# Antibody recognition of a helix and its flanking loops in a TonB family protein

The antibody Fv in this study covers a helical stretch of a TonB family protein from *Phenylobacterium* sp., along with the loop leading into it and a second loop near the end of the chain. This surface mixes nonpolar side chains, exposed backbone and several arginines. All structures and outcomes described here are computed predictions about the interface, not measurements.

Target sequence: MDLIAASLLLQAATASLPGEVAEARWKRVPSAYERALAYPSQASKTRTAGQATLKCKINDIGAPAHCSVHSEAPAGYGFGKALMSLRSKMRFHAPKAGEDPWVLIAVRFDPDPRKALLIH

Starting Fv: VH: QVQLVQSGAEVKKPGSSVKVSCKASGGNFRKLLYGWVRQAPGQGLEWMGVILLYMRLTDYPQRFQGRVTITADESTATAYMELRSLRSDDTAVYYCARPSDDDDMPNGFEYWGQGTLVTVSS VL: DIQMTQSPSSLSASVGDRVTITCRASDMISDNLNWYQHKPGEAPKLLIYSASNLHTGVPSRFSGSGSGTDFTLTINNLQPEDFATYYCQQVFEFPYSFGGGTKVEIK

The predicted pose of the binder on its target:
């Protein structure tokens, strides 16, 4: 049985409408090891894929702050908590002057260690 | 401080197998990954694979798939790397390595074993 | 899998020189790159993690830069103990991989 690594597949909101939170613009993606450490143990044991979305305020150095779990699926495995645990390992482009600093950070957890992430 | 102590040098014939041990002391044996790296004479460092101990899962480069097995014994805090169907170009120094326990530095391999010379000759 | 292309494969330099070693990833790896120093008869030594962070105890004459696919290790004011082989390593995805190495020799 192979290594289960968290494969982070970013699901970005496409168009920003008035009043909607914009998608996150990635600058630093967590390493393979950091992603593997975050994988929920229940999901790892059953090889269950999942996804989670955080809503965070991006500060002046691109670090996510004031994060809350916006959504997770499937429920009961802790994918939202897992994504929260990766906050210190994520960096984003800082908001420009006048830009809304709140973003959605959506990722997919994949138990297949060979899946590549198409993210930045 | 983590210390990694490997088993001693071995001389093997082609077609046989070798199993190198890596005993860890200090740190939390179960929480971290252990990587294996080799260097053949005159060559660069080559990644051989990894075990994530808390998940008991392994990953290997395709060129070693089917020939290498990485395991661990938690009761003795020892990781193992077995390489089968040895060839003369498997002659190398084999290292085990692990990252720091420090949450701020989990990416770099801070701790290395002393190396184990495996010589494959007829 | 991600290949790391390191250049040059060797260089000759004098004490006091500034040397630059480059590493290129075949795919985007953000800052998930380490640098190691390796001397004969010793285990590799971690110099830099996450592209630019100096590991504890490494002299400040070493620095790393880059993100994405292109990375640089710089040694300022080269010292006698710096003659060694240097390797980059990506840790963005398994399997991990090393560059081919750069041997820094005394001129």
């Amino acid at each position: 049985m192979d290594l289960i690594a968290a494969s982070l597949l970013l699901q970005a909101a496409t168009a920003s409408l008035p009043g909607e939170v914009a998608e996150a613009r990635w600058k630093r993606v967590p390493s393979a090891y950091e992603r593997a450490l975050a994988y929920p143990s229940q999901a790892s044991k059953t090889r269950t894929a999942g996804q989670a979305t955080l809503k965070c305020k991006i500060n002046d150095i691109g670090a996510p702050a004031h994060c809350s779990v916006h959504s997770e699926a499937p429920a009961g495995y802790g994918f939202g908590k897992a994504l929260m645990s990766l906050r210190s390992k994520m960096r984003f482009h800082a908001p420009k002057a006048g830009e809304d600093p709140w973003v959605l950070i959506a990722v997919r957890f994949d138990p297949d260690p060979r899946k590549a992430l198409l993210i930045h | 401080q983590v210390q990694l102590v490997q088993s001693g040098a071995e001389v093997k014939k082609p077609g046989s197998s070798v199993k190198v041990s890596c005993k860890a002391s200090g740190g939390n044996f179960r929480k971290l990954l252990y990587g294996w790296v080799r260097q053949a004479p005159g060559q660069g460092l080559e990644w051989m694979g990894v075990i994530l101990l808390y998940m008991r899962l392994t990953d290997y480069p395709q060129r070693f798939q089917g020939r290498v097995t990485i395991t661990a014994d938690e009761s003795t805090a020892t990781a193992y790397m077995e390489l089968r169907s040895l060839r003369s170009d498997d002659t190398a120094v084999y290292y085990c390595a692990r990252p720091s326990d420090d949450d701020d530095m989990p990416n770099g391999f801070e701790y290395w074993g002393q190396g184990t010379l495996v010589t494959v000759s007829s | 899998d991600i290949q790391m292309t390191q250049s040059p494969s060797s260089l000759s330099a004098s004490v006091g020189d500034r040397v630059t070693i480059t590493c290129r990833a075949s795919d985007m790896i953000s800052d998930n790159l380490n640098w190691y120093q390796h001397k004969p008869g010793e285990a590799p030594k971690l110099l830099i993690y996450s592209a630019s962070n100096l590991h504890t105890g490494v002299p400040s004459r070493f620095s790393g830069s880059g993100s994405g696919t292109d990375f640089t290790l710089t040694i300022n004011n080269l010292q006698p103990e710096d003659f060694a082989t240097y390797y980059c390593q990506q840790v963005f995805e398994f399997p991990y991989s090393f560059g081919g190495g750069t041997k820094v020799e005394i001129k």

Binder residues carry H: for the heavy chain or L: for the light chain, and target residues have no prefix. Numbering runs sequentially along each chain. Each variant is compared with its parent, the best design so far.

## The light-chain loops and CDR-H2

The L:F92Y variant is predicted to perform on par with the parent. In CDR-L3, L:Phe92 rests against Val29 while its backbone hydrogen-bonds to Ala32 and Arg35. Tyrosine keeps the aromatic ring and all these contacts, and its hydroxyl gains no evident partner. Phenylalanine stays.

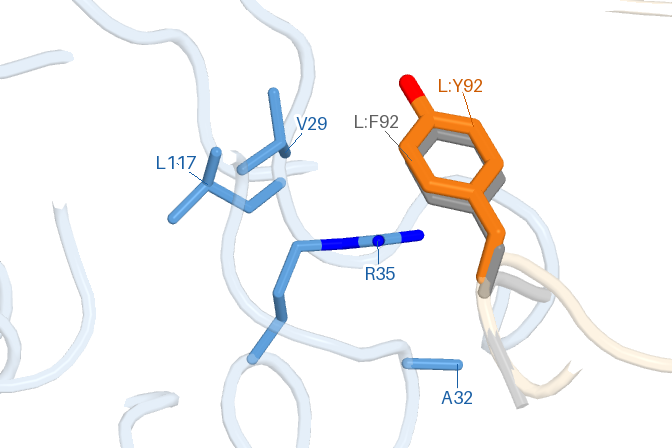
L:F92Y beside Val29, Ala32 and Arg35, with the old side chain in gray, the new one in orange and target residues in blue. Here and below, any dashes link polar atoms that lie close in one sampled model; a bond that most other predictions lack is treated as absent in the text.

For predicted binding, H:L57I in CDR-H2 is inconsequential. Leucine only grazes Ile4, whereas isoleucine settles against Pro113. Moving the branch point changes the nonpolar partner without a clear advantage, and the mutation is set aside.

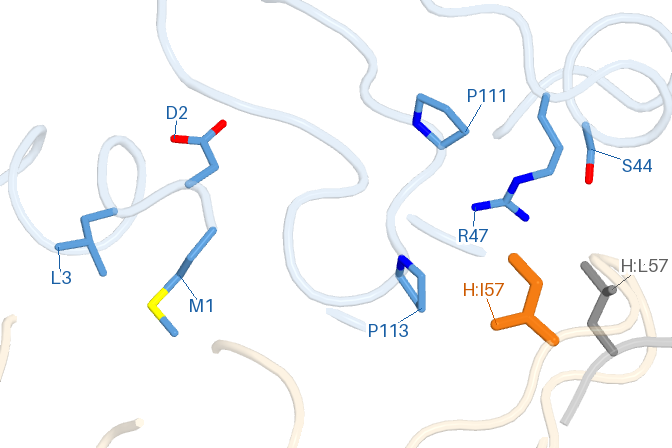
H:L57I with target residues including Pro111 and Pro113.

The modelled interaction is unaffected by L:M28L in CDR-L1. Neither methionine nor leucine holds a lasting contact with the target, which probably explains the indifference. The parent is retained.

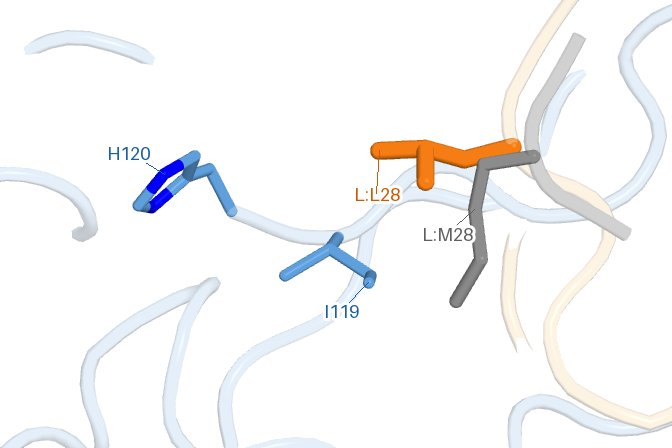
L:M28L with target residues Ile119 and His120.

## Around the target helix

With H:P99F in CDR-H3, the complex is expected to form far less readily. Both proline and phenylalanine lie against Tyr33, but the binder shifts position in the variant. H:Pro106 loses its packing against Tyr33 and Glu34, and H:Asn107 its hydrogen bond to Glu34. The added bulk, or the loss of proline's backbone constraint, may displace the rest of the loop. Proline stays.

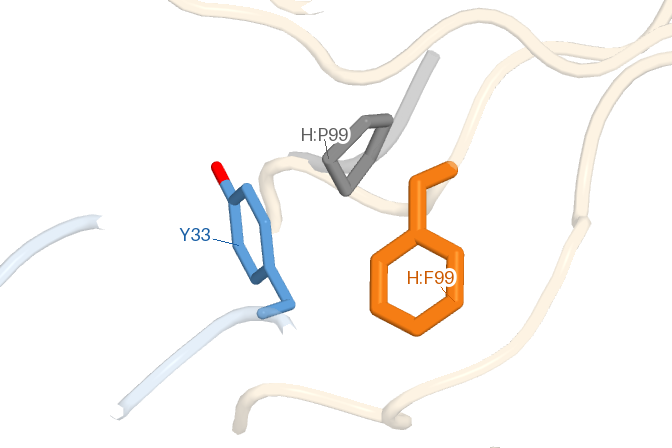
H:P99F with target residue Tyr33.

The H:P106L variant, in the same loop, is predicted to perform far worse than the parent. Leucine still meets Tyr33 and Glu34, as proline does, yet the Fv sits differently. H:Tyr54 gains a hydrogen bond to the Tyr39 backbone, while bonds disappear between H:Asn107 and Glu34, L:Asn32 and the Ser31 backbone, and the backbones of L:Val91 and Ala32. The rigid proline, which is retained, appears to help align both chains with the target.

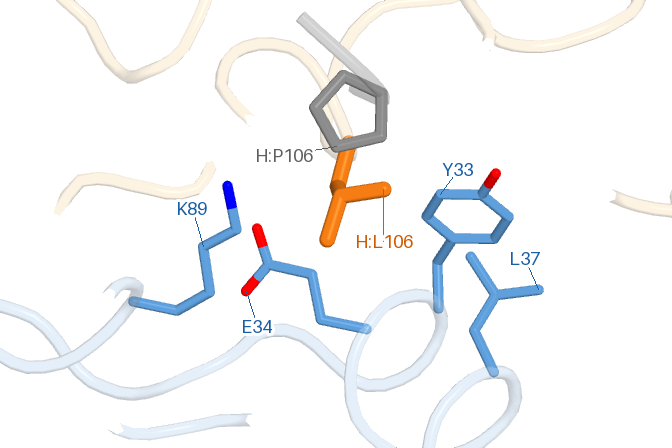
H:P106L with target residues Tyr33, Glu34, Leu37 and Lys89.

L:F94D in CDR-L3 is very harmful to computed binding. The parent's phenylalanine covers Ala32, and aspartate substitutes a small charged group that is costly to bury against a methyl side chain. This is a plausible cause, but the variant cannot be placed reliably on the target, so its contacts are unknown. It is discarded.

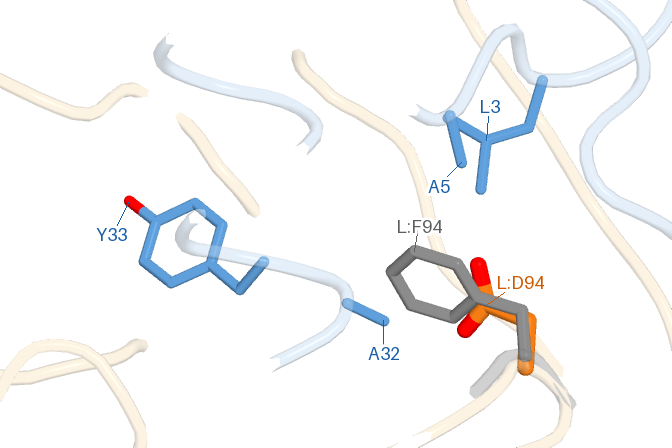
L:F94D laid onto the parent's pose, with target residues Leu3, Ala5, Ala32 and Tyr33.

The predicted interaction is essentially unchanged by H:L33I in CDR-H1. Isoleucine preserves leucine's contact with Tyr33, suggesting that either aliphatic shape suits the ring. Elsewhere, the hydrogen bond from L:Asn32 to Arg28 disappears at no apparent cost. Leucine remains.

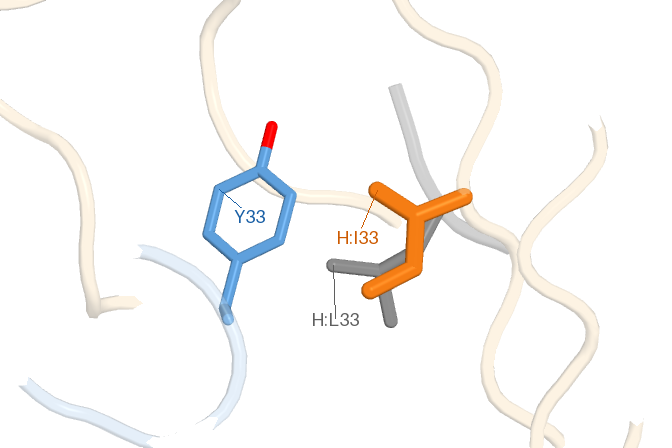
H:L33I with target residue Tyr33.

With H:Y54N in CDR-H2, the complex is expected to form about as readily. Tyrosine brushes Ala36 and Leu37, and the smaller asparagine brushes only Leu37. Such glancing contact seems to contribute little in this parent, which is kept.

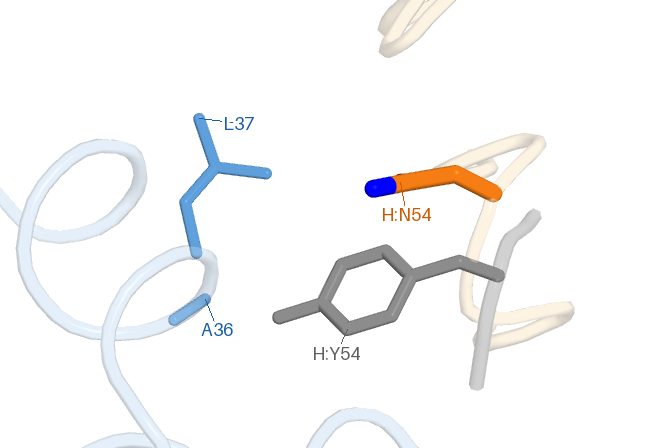
H:Y54N with target residues Ala36 and Leu37.

The H:P99W variant is predicted to perform worse than the parent. Tryptophan maintains the contact with Tyr33, and L:Phe92 gains one with Ser31. However, H:Pro106 again leaves Tyr33 and Glu34, and H:Asn107 loses its hydrogen bond to Ser31. Both aromatic replacements thus disturb contacts further along CDR-H3. The larger ring does less damage, so size alone cannot explain the results, and proline may matter for the shape it gives the loop. It stays in place.

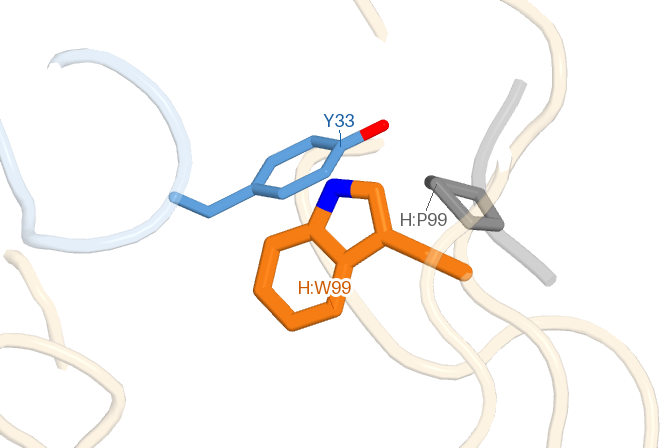
H:P99W with target residue Tyr33.

## Where the loop enters the helix

For predicted binding, L:E93N in CDR-L3 is beneficial. Glutamate only skims Ala32, Arg35 and Ala116, forming no salt bridge despite the nearby arginine. Asparagine hydrogen-bonds to Arg35, perhaps because its shorter, neutral side chain fits the local geometry better. L:Phe94 also gains contact with Pro113, while H:Pro106 loses contact with Tyr33, so the benefit may involve more than the new bond. This variant becomes the parent.

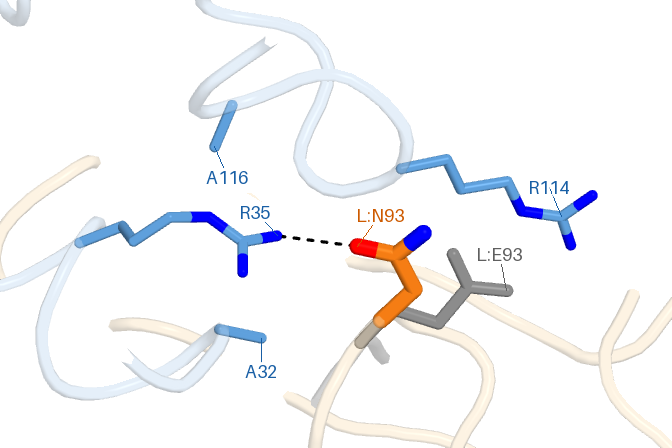
L:E93N with target residues Ala32, Arg35, Arg114 and Ala116.

With L:S30N in CDR-L1, the modelled interaction suffers greatly. Serine fits against Arg28 and hydrogen-bonds to the Val29 backbone. Asparagine touches Val29 but keeps neither interaction. L:Asn32 also loses its packing and hydrogen bond with Ser31, and L:Val91 its backbone bond with Ala32. A new contact between H:Leu52 and Tyr33 does not compensate. Serine's short reach probably lets CDR-L1 lie close to the target backbone, and it is retained.

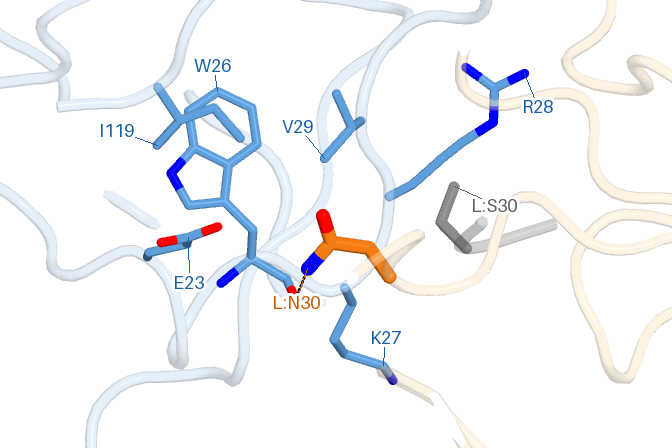
L:S30N with target residues including Trp26, Lys27, Arg28 and Val29.

With H:L33T in CDR-H1, the complex is expected to form less readily. Threonine still meets Tyr33, and H:Pro106 even regains its contact with that residue, so the contacts do not explain the decline. Since isoleucine is tolerated in the earlier parent, threonine's smaller size or polar hydroxyl is a likelier cause than its branching. Leucine stays.

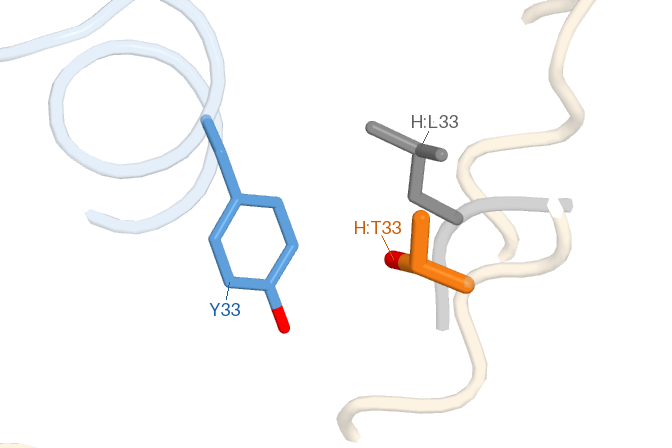
H:L33T with target residue Tyr33.

The L:N32H variant, in CDR-L1, is predicted to perform better than the parent. Histidine preserves asparagine's hydrogen bond to the Val29 backbone and its packing against Ser31, but gives up the bonds to Arg28 and the Ser31 backbone. Elsewhere, the H:Lys31 backbone gains a hydrogen bond to Tyr33, H:Asn107 comes against Tyr33, and L:Phe92 meets Ser31. Hydrogen bonds are lost from L:Val91 to Ala32, and from both L:Phe92 and L:Asn93 to Arg35.

The imidazole ring may favor a fit in which closer packing around Ser31 and Tyr33 outweighs these polar losses. The mutation is carried forward alongside L:E93N.

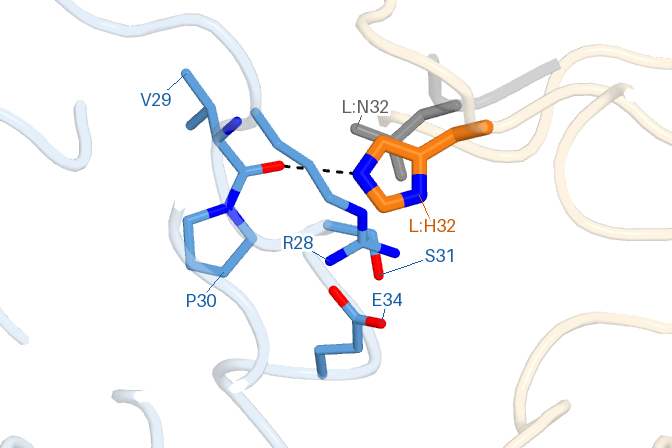
L:N32H with target residues Arg28, Val29, Pro30, Ser31 and Glu34.

## CDR-H1 and CDR-L3 beside the helix

H:K31R in CDR-H1 is inconsequential for computed binding. The hydrogen bond to Tyr33 comes from the binder's backbone and survives the exchange. Arginine also lies against Leu37 and bonds to its backbone, but the cost of ordering and desolvating a long charged side chain may offset these additions. Lysine is kept.

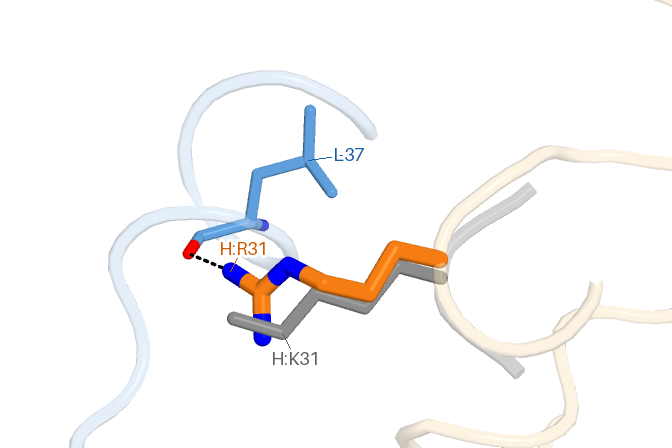
H:K31R with target residue Leu37.

When L:F92Y is made in the current parent, the predicted interaction is again unaffected. Tyrosine retains the packing against Val29 and Ser31 and the backbone bond with Ala32. It also reaches Leu117, while H:Pro106 loses contact with Glu34. The two rings appear interchangeable in both backgrounds, and phenylalanine stays.

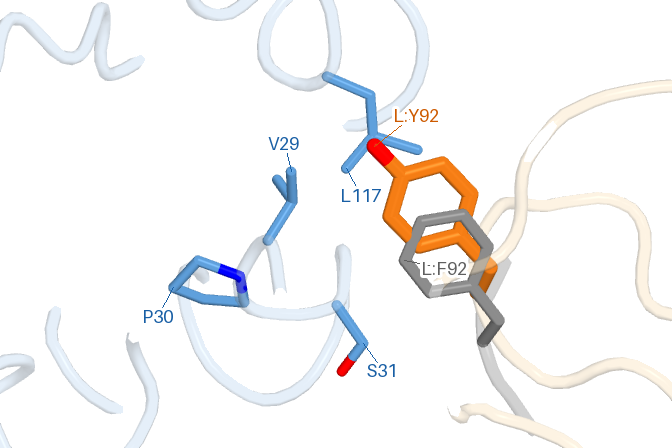
L:F92Y with target residues Val29, Pro30, Ser31 and Leu117.

## The interface as a whole

The best design combines L:E93N and L:N32H. Its interface is modelled with confidence, and its predicted binding is far better than that of the starting Fv.

Final Fv: VH: QVQLVQSGAEVKKPGSSVKVSCKASGGNFRKLLYGWVRQAPGQGLEWMGVILLYMRLTDYPQRFQGRVTITADESTATAYMELRSLRSDDTAVYYCARPSDDDDMPNGFEYWGQGTLVTVSS VL: DIQMTQSPSSLSASVGDRVTITCRASDMISDHLNWYQHKPGEAPKLLIYSASNLHTGVPSRFSGSGSGTDFTLTINNLQPEDFATYYCQQVFNFPYSFGGGTKVEIK

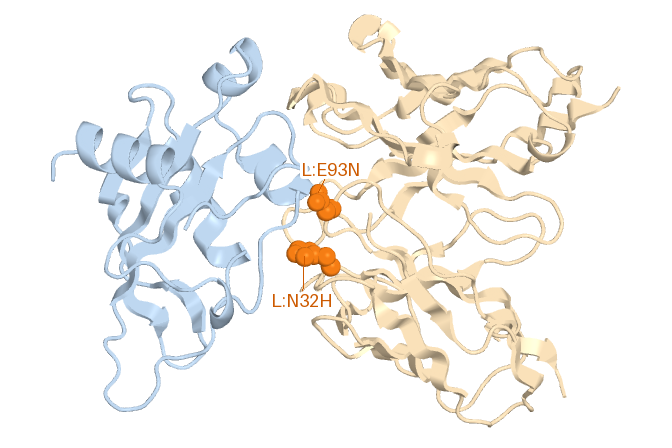
The final complex, with the target in pale blue, the binder in pale orange and the side chains introduced by L:E93N and L:N32H as orange spheres.

The predictions favor a binder that surrounds Tyr33 with nonpolar side chains from the heavy chain: leucine or isoleucine at H:33, and prolines at H:99 and H:106. Along the target's Arg28 to Ala32 segment, they favor a small hydrogen-bonding serine at L:30, histidine over asparagine at L:32, phenylalanine or tyrosine at L:92, and the nonpolar ring of L:Phe94. Neutral asparagine is preferred to glutamate at L:93, although its bond to Arg35 does not persist in the final model.

Acidic residues pair with the target's loop arginines, L:Asp31 with Arg28 and both H:Asp59 and L:Asp1 with Arg114, though no variant tests these salt bridges. The exchanges tried at L:28, H:31, H:54 and H:57 make little difference. The changes to avoid, according to the predictions, are aromatic rings at H:99, leucine at H:106, asparagine at L:30, and polar replacements at nonpolar contacts, as with threonine at H:33 and aspartate at L:94.